# Shaping a nanobody against a molybdopterin synthase sulfur carrier subunit

The target, from a Planctomycetaceae bacterium: MVTIRLPESLAKYCGGRRDQQVGVGTVAAAIDELVDSFPDIGSRVLDESGRLRVHLMVLCNDQAVRPGDFETQELVDGDELSLLFLAGGG

The starting nanobody: QVQLVESGGGLVQPGGSLRLSCAASGIDIRNRLVGWYRQAPGKQRELVARSWSDDDIKYADSVKGRFTISRDNDKSTVYLQMNSLKPEDTAVYYCNIERPGLSPARRSNSWGQGTQVTVSS

The predicted pose of the binder on its target:
Amino acid sequence: MVTIRLPESLAKYCGGRRDQQVGVGTVAAAIDELVDSFPDIGSRVLDESGRLRVHLMVLCNDQAVRPGDFETQELVDGDELSLLFLAGGG
Amino acid sequence: QVQLVESGGGLVQPGGSLRLSCAASGIDIRNRLVGWYRQAPGKQRELVARSWSDDDIKYADSVKGRFTISRDNDKSTVYLQMNSLKPEDTAVYYCNIERPGLSPARRSNSWGQGTQVTVSS
Repeated sequence: MVTIRLPESLAKYCGGRRDQQVGVGTVAAAIDELVDSFPDIGSRVLDESGRLRVHLMVLCNDQAVRPGDFETQELVDGDELSLLFLAGGG
Repeated sequence: QVQLVESGGGLVQPGGSLRLSCAASGIDIRNRLVGWYRQAPGKQRELVARSWSDDDIKYADSVKGRFTISRDNDKSTVYLQMNSLKPEDTAVYYCNIERPGLSPARRSNSWGQGTQVTVSS
């Protein structure tokens, strides 16, 4: 199992819990499983083209994952993905 | 199996109104990008309206203020209210529902067969 950790402001779209469990796979598959499990979070995480919204970033075990690697970076049991809001440059 | 069935098209005079419906079966539209496109004879299909969420709606400039996209998630139905219709709105209107996703294998794109709208005096 992989843990997805959400920003506090998005927890309400996942039943009030910031931590969600998903199966192992790629980073992309993990995020897509989250969206499938919680219909109301999709538009908060993905844009209309299916890319991660520009104000979000993904860390795997505290290391940033580039969007170009979402489909190829494999996760292992016990990994933690964090979705974080980028500090707005204004 | 996803099926999209458009209805509500027809012949209408300039200045008239029509409401298009797109009944979606086999799909939960809450986490879907829904939209309406149109294609006039000899022209490429163009976006009319798209909705990702209540706060993320886009319209073609040519229809802003006249057309409104909406949806009823409980009925899995997408609507297009068309007011102040003009002859240049004459086209086949297509319903489109997409599943966006980071993985290509989870993406999908479904189209209806279209409904004709003709605006003529």

The site spans the target's helical residues from Ala28 to Arg44, a loop from Leu46 to Arg53, and Phe70 and Glu71. The binder meets it with all three CDR loops, and residues are numbered sequentially along each chain. Every structure and binding outcome here is a computed prediction, with nothing measured in the laboratory. Each variant is built on and compared with the incumbent, the best design so far.

## Around target Leu46 and Glu48

Problem: How does binding shift, if at all, with L33I?

Solution: It is predicted to stay level, so the incumbent stands. In CDR1, binder Leu33 rests against target Glu48, whereas isoleucine only grazes it. Binder Arg50 gains a hydrogen bond to the Glu48 backbone while binder Arg30 leaves target Pro39, and these shifts may cancel.

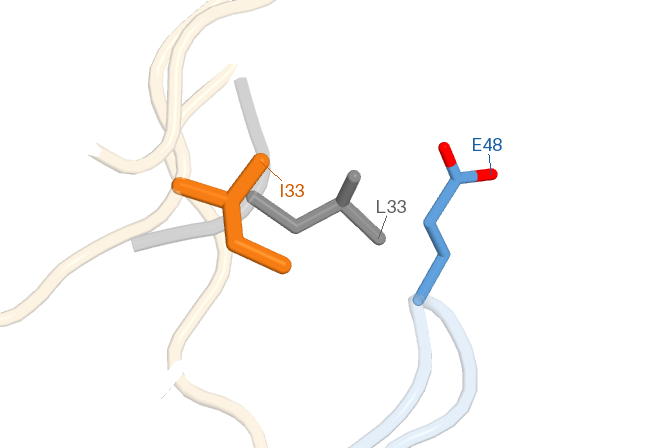
L33I beside target Glu48, with the old side chain gray, the new one orange and target residues blue. Only one of the repeated predictions is pictured each time, with dashes for its possible hydrogen bonds; the text goes by what most predictions agree on, which may be fewer bonds.

Problem: Would dropping L102G from the panel mean missing a better binder?

Solution: No, predicted binding declines, so it goes. Leu102 in the binder's CDR3 nestles among target Ala28, Ile31, Leu46, Arg51 and Phe70, and its backbone hydrogen-bonds to Asp32. With glycine, the binder cannot be placed reliably, which suggests that this largely hydrophobic pocket needs filling.

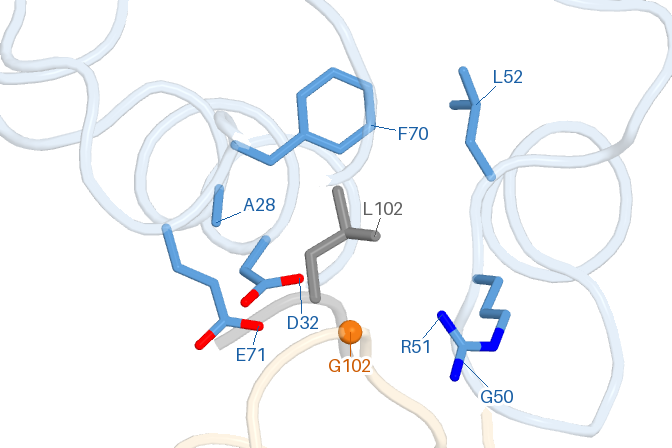
L102G, laid onto the earlier design's pose, near target Ala28, Asp32, Arg51 and Phe70.

Problem: Does K58T improve or worsen binding?

Solution: Neither; it looks neutral in the model and is not kept. Binder Lys58 in CDR2 forms a salt bridge with target Glu48, and threonine substitutes a hydrogen bond. Binder Trp52 also loses its hydrogen bond to the target's Leu46 backbone. A neutral polar partner apparently suffices at position 58.

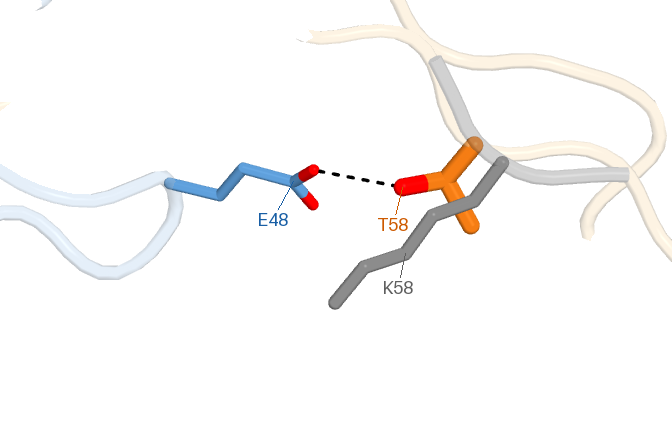
K58T beside target Glu48.

Problem: Can the P100I variant out-bind the incumbent?

Solution: Yes, it is predicted to, and it becomes the incumbent. Proline and isoleucine at this CDR3 position both merely brush target Leu46, Asp47, Glu48 and Gly50, so contacts do not explain the gain. Releasing proline's backbone constraint may help the loop settle.

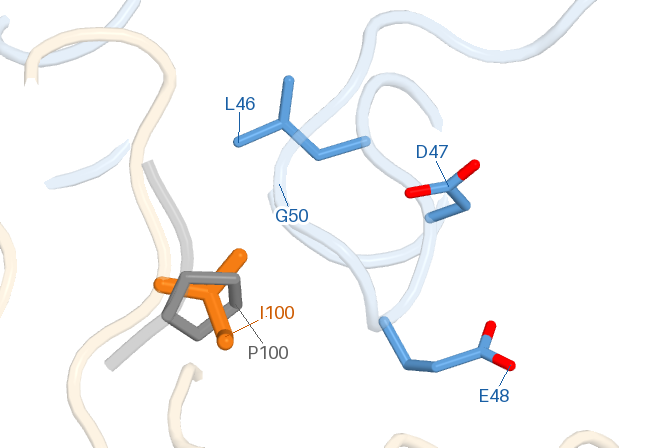
P100I near target Leu46, Asp47, Glu48 and Gly50.

## The target surface from Pro39 to Arg44

Problem: Does the S53R variant gain or lose affinity?

Solution: It loses predicted affinity and is set aside. Binder Ser53 in CDR2 only skims target Ser43. Arginine presses against Ser43 and Arg44, and binder Ile100 now meets target Leu46. However, the new positive charge lies near the target's Arg44 and Arg53, so repulsion, bulk or both may outweigh the added contact.

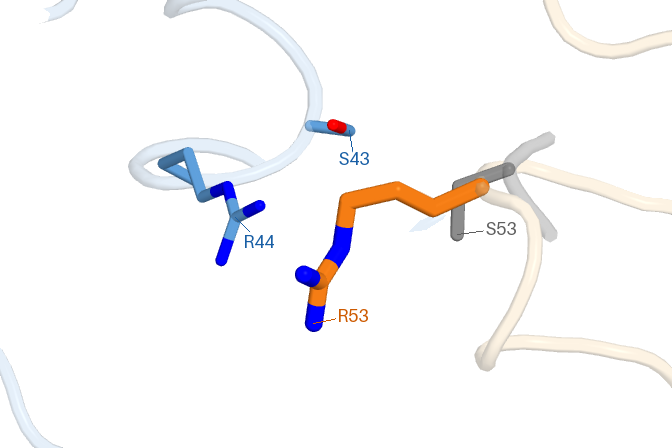
S53R beside target Ser43 and Arg44.

Problem: Would R32Y count as an affinity-maturing change?

Solution: Yes, predicted affinity rises, and it is carried forward. Neither side chain holds a steady target contact from this CDR1 position, so the effect is probably indirect. Binder Arg30 gains a salt bridge with target Asp40 and binder Ile100 settles against target Leu46, although binder Asn31 loses a hydrogen bond to the target's Val35 backbone.

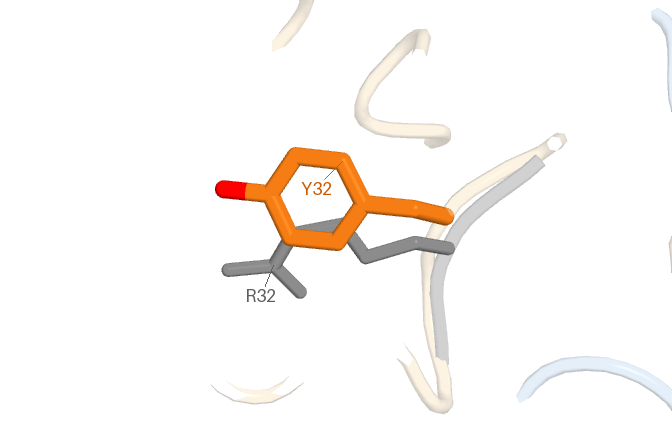
R32Y, with no target residue close enough to be drawn.

Problem: How does binding shift with R30G, D56R and L102V together?

Solution: It shifts downward in the prediction, and the incumbent stays. Binder Gly30 gives up the salt bridge with target Asp40 and most contact with Pro39. Binder Arg56 hydrogen-bonds to the target's Ser43 backbone, but faces target Arg53 with a like charge where aspartate made a salt bridge. Binder Val102 keeps the pocket contacts except target Arg51. Binder Asn31 gains hydrogen bonds, while Trp52 and Ile100 lose links to target Leu46. No single change can be blamed.

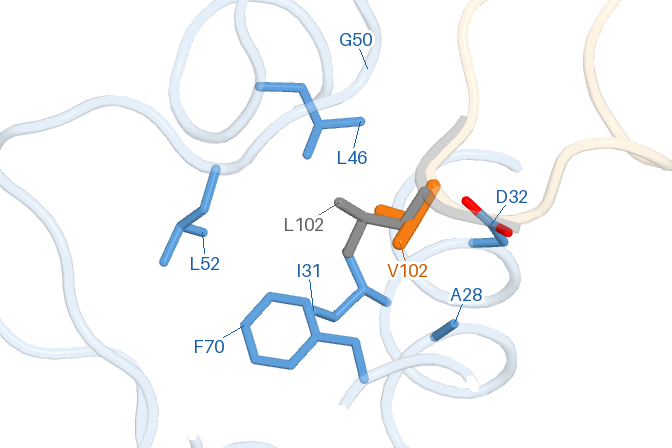
The variant's L102V change among target Ala28, Ile31, Leu46 and Phe70.

Problem: Would leaving out S53L mean missing a better binder?

Solution: No, predicted binding falls sharply, so it is left out. Leucine lies against target Ser43, which serine only skims, and binder Lys58 regains its salt bridge with target Glu48. These contacts do not explain the loss. Since both arginine and uncharged leucine do worse, position 53 probably needs a small side chain.

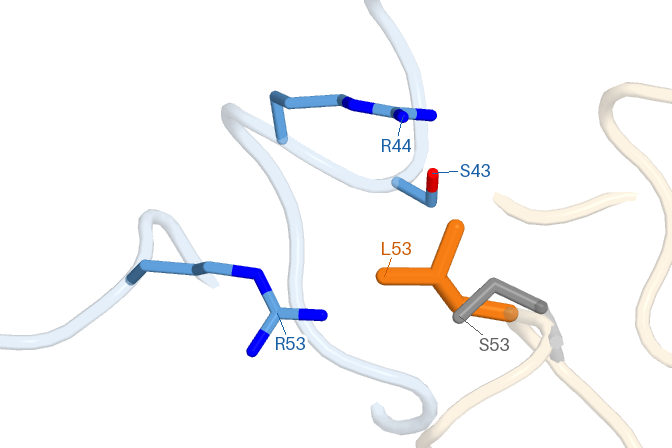
S53L near target Ser43, Arg44 and Arg53.

## The acidic patches at target Glu48 and Asp36

Problem: Does I100D improve or worsen binding?

Solution: It greatly worsens predicted binding and is discarded. Binder Ile100 leans on target Leu46, whereas the aspartate variant has no dependable modelled placement. A negative charge is probably unwelcome beside that leucine and the target's acidic Asp47 and Glu48.

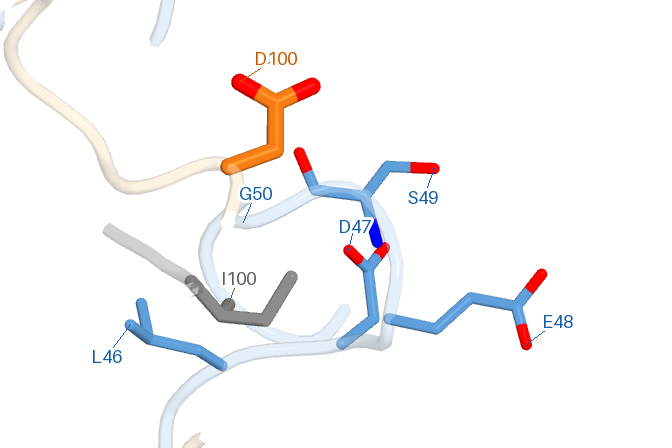
I100D near target Leu46, Asp47 and Glu48.

Problem: Can L33K out-bind the incumbent?

Solution: No, the prediction is a tie, and leucine stays. Binder Leu33 by now only grazes target Glu48, and lysine hydrogen-bonds to that residue's backbone. With leucine, isoleucine and lysine faring alike, the position appears tolerant.

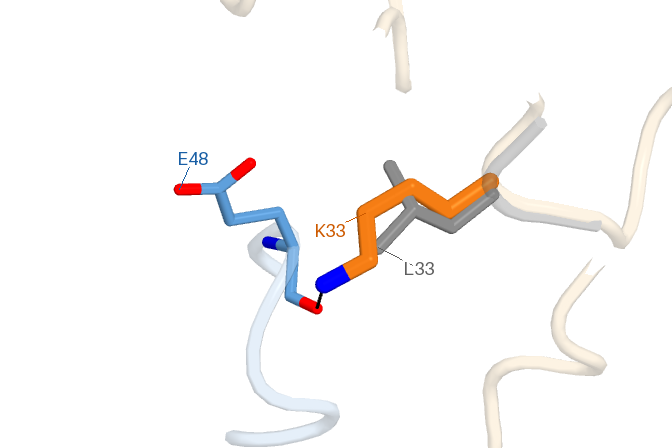
L33K beside target Glu48.

Problem: Does the R99K variant gain or lose affinity?

Solution: Neither; computed affinity holds, and arginine remains. Both side chains reach from the binder's CDR3 to form a salt bridge with target Asp36, and binder Arg30 adds contact with target Asp40. Either positive group seems to serve at position 99.

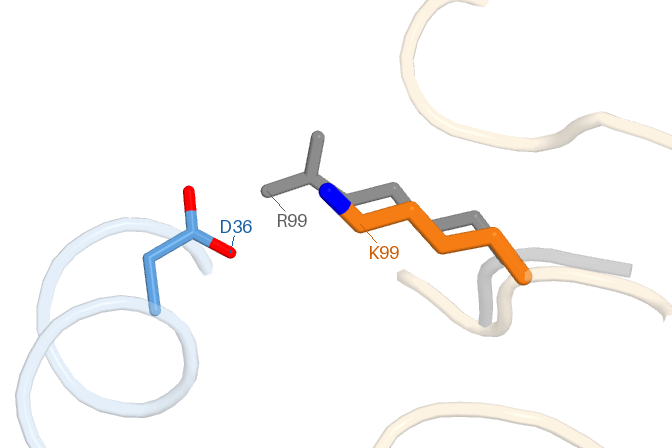
R99K beside target Asp36.

Problem: Is R50Q an affinity-maturing change?

Solution: No, predicted affinity stays flat, and the incumbent holds. Binder Arg50 in CDR2 forms a salt bridge with target Glu48, while glutamine makes no lasting contact and binder Asp56 ends up near Glu48's like charge. The bridge appears dispensable, perhaps because water competes well for exposed charges.

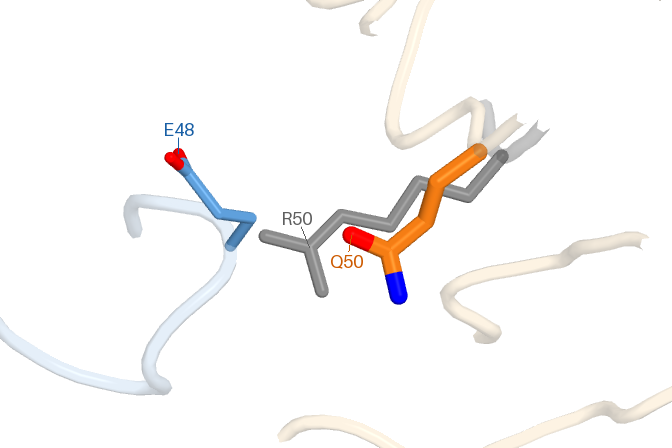
R50Q near target Glu48.

## Along the helix bearing target Asp32

Problem: Does binding shift with S103V?

Solution: No shift is predicted, so serine stays. Both residues hydrogen-bond to target Asp32 through the binder's CDR3 backbone. Valine adds contact with target Ala28, Ala29 and Asp32, but this appears to bring no net benefit.

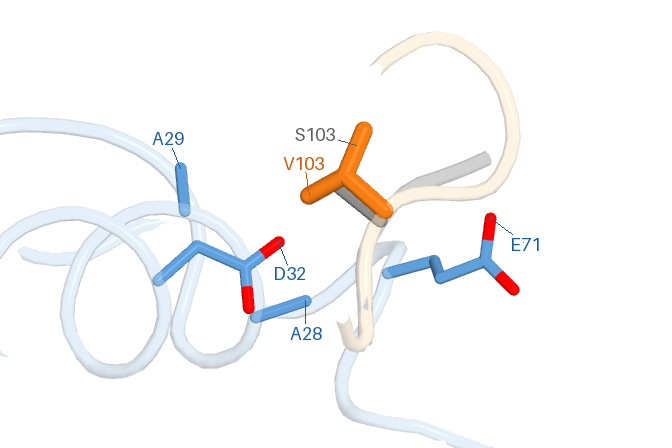
S103V near target Ala28, Ala29 and Asp32.

Problem: Would dropping G101L mean missing a better binder?

Solution: Yes, it is predicted to bind better and becomes the incumbent. Binder Gly101 hardly reaches the target, whereas leucine lies against target Asp32 and Val35, plausibly covering exposed helix surface. Binder Ile100 trades target Leu46 for Glu48, binder Asn31 regains its hydrogen bond to the target's Val35 backbone, and binder Arg106 stops resting on target Asp32.

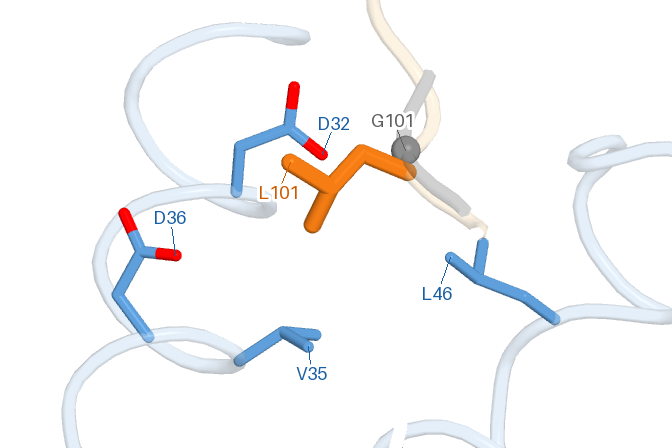
G101L near target Asp32, Val35, Asp36 and Leu46.

Problem: Does S103A improve or worsen binding?

Solution: Neither, by prediction, and the incumbent is unchanged. Binder Ser103 here bonds to target Asp32 through both backbone and hydroxyl, and alanine keeps only the backbone bond. As with valine, the hydroxyl seems unnecessary.

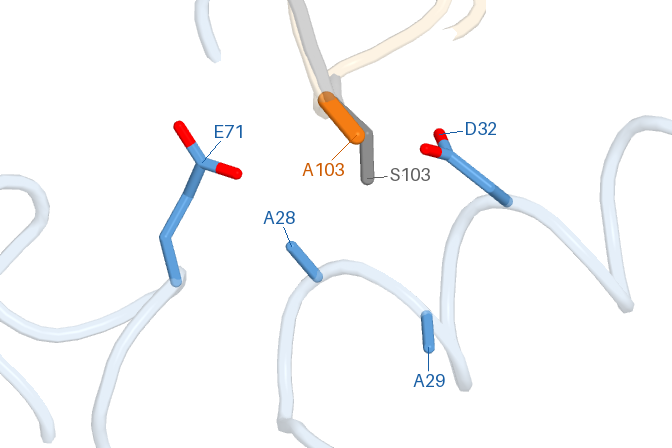
S103A near target Ala28, Ala29 and Asp32.

Problem: Can a variant with N31E, R50K and R99G out-bind the incumbent?

Solution: No, it is predicted to fall far short and is dropped. Binder Asn31 hydrogen-bonds to the target backbone at Val35, Pro39 and Gly42, while glutamate keeps only contact with Pro39. Binder Lys50 preserves the salt bridge with target Glu48, but Gly99 loses the one with target Asp36. Binder Arg30 also leaves target Pro39 and Asp40, binder Trp52 loses its hydrogen bond, and binder Arg107 reaches target Gly50. Removing a positive charge and adding a negative one probably suits this acidic surface poorly, though the effects cannot be separated.

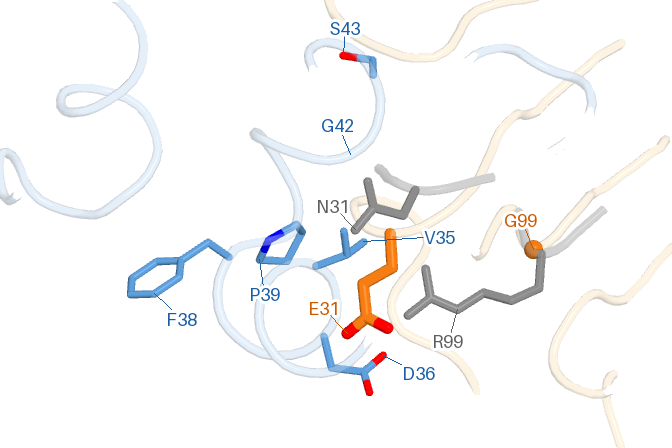
N31E and R99G near target Val35, Asp36, Pro39 and Gly42.

Problem: Does combining N31G, S103A and N109S gain or lose affinity?

Solution: It gains predicted affinity, and all three changes are carried forward. Binder Gly31 gives up asparagine's hydrogen bonds and only brushes target Pro39. Binder Ala103 keeps its backbone bond to target Asp32, position 109 has no steady contact either way, and binder Arg107 gains contact with target Gly50. The contacts leave the gain largely unexplained. S103A alone is neutral, so the benefit presumably involves the other changes or the combination.

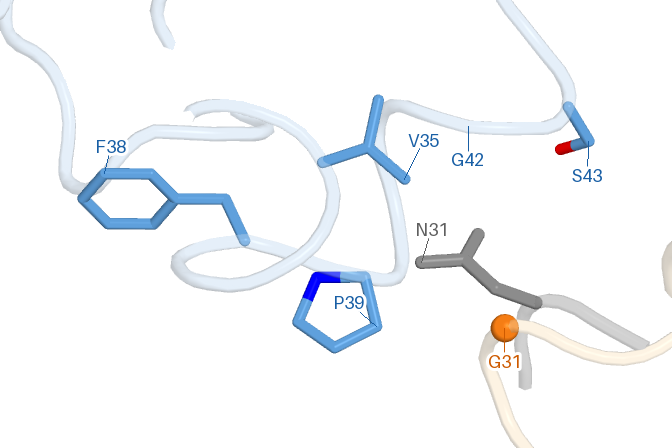
The variant's N31G change near target Val35, Pro39 and Gly42.

Problem: Would R99L mature affinity?

Solution: No, it erodes predicted affinity, so arginine stays. Leucine loses the salt bridge with target Asp36 and finds no steady replacement. Since lysine is tolerated, positive charge is probably what binder position 99 contributes.

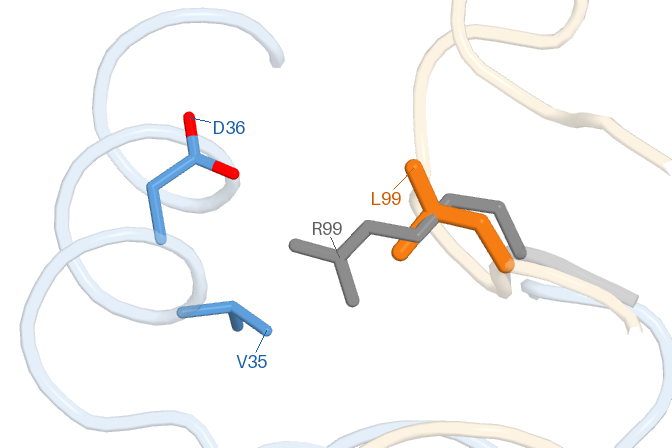
R99L near target Val35 and Asp36.

Problem: Which way does binding move with P104V?

Solution: It is predicted to hold steady, and proline remains. Binder Pro104 in CDR3 rests on target Glu71, whereas valine hydrogen-bonds to it through its backbone, and binder Leu102 regains contact with target Arg51. The two arrangements seem equivalent.

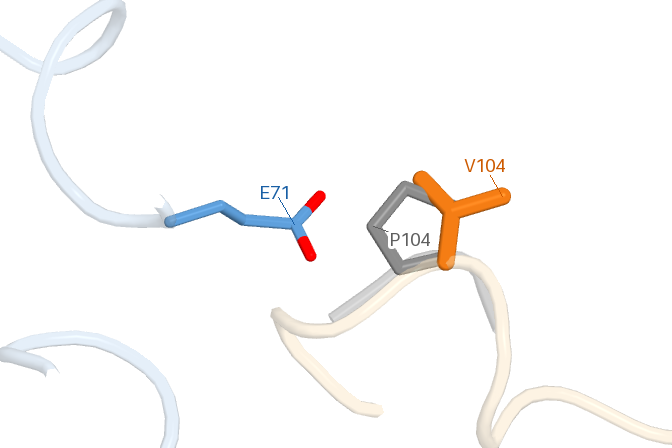
P104V beside target Glu71.

## What this target wants from a binder

The best design carries N31G, R32Y, P100I, G101L, S103A and N109S. It is predicted to bind far better than the starting nanobody, with a confidently modelled interface.

Its sequence: QVQLVESGGGLVQPGGSLRLSCAASGIDIRGYLVGWYRQAPGKQRELVARSWSDDDIKYADSVKGRFTISRDNDKSTVYLQMNSLKPEDTAVYYCNIERILLAPARRSSSWGQGTQVTVSS

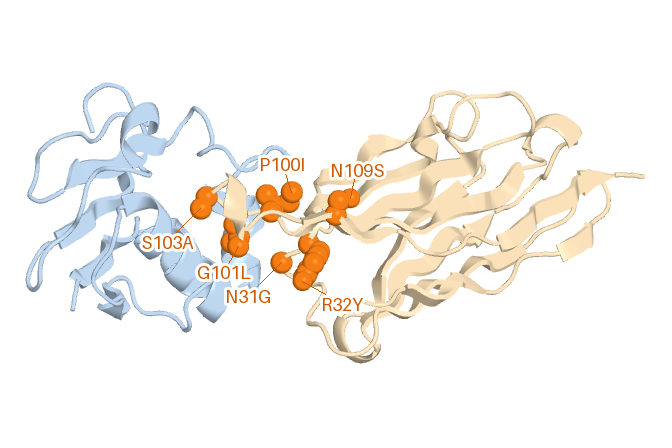
The whole final complex, with the target pale blue, the binder pale orange and side chains that differ from the start as orange spheres.

The predictions favor a hydrophobic run in the binder's CDR3: Ile100 beside the target's Leu46 to Glu48 stretch, Leu101 over target Asp32 and Val35, and Leu102 in the pocket of target Ala28, Ile31, Leu46 and Phe70. They also favor arginine or lysine at binder position 99, facing target Asp36. In CDR1 they prefer tyrosine to arginine at 32, apparently for indirect reasons.

Binder Trp52 against target Gly42, Ser43 and Asp47 persists throughout as a side chain, as does Arg106 near target Asp36, but neither is tested by substitution. The backbones of binder residues 102 and 103 hydrogen-bond to target Asp32. Binder positions 33, 50, 58, 103 and 104 tolerate the single changes tried.

The predictions argue against glycine at binder position 102, negative charge at 100, loss of positive charge at 99, and bulky replacements for Ser53.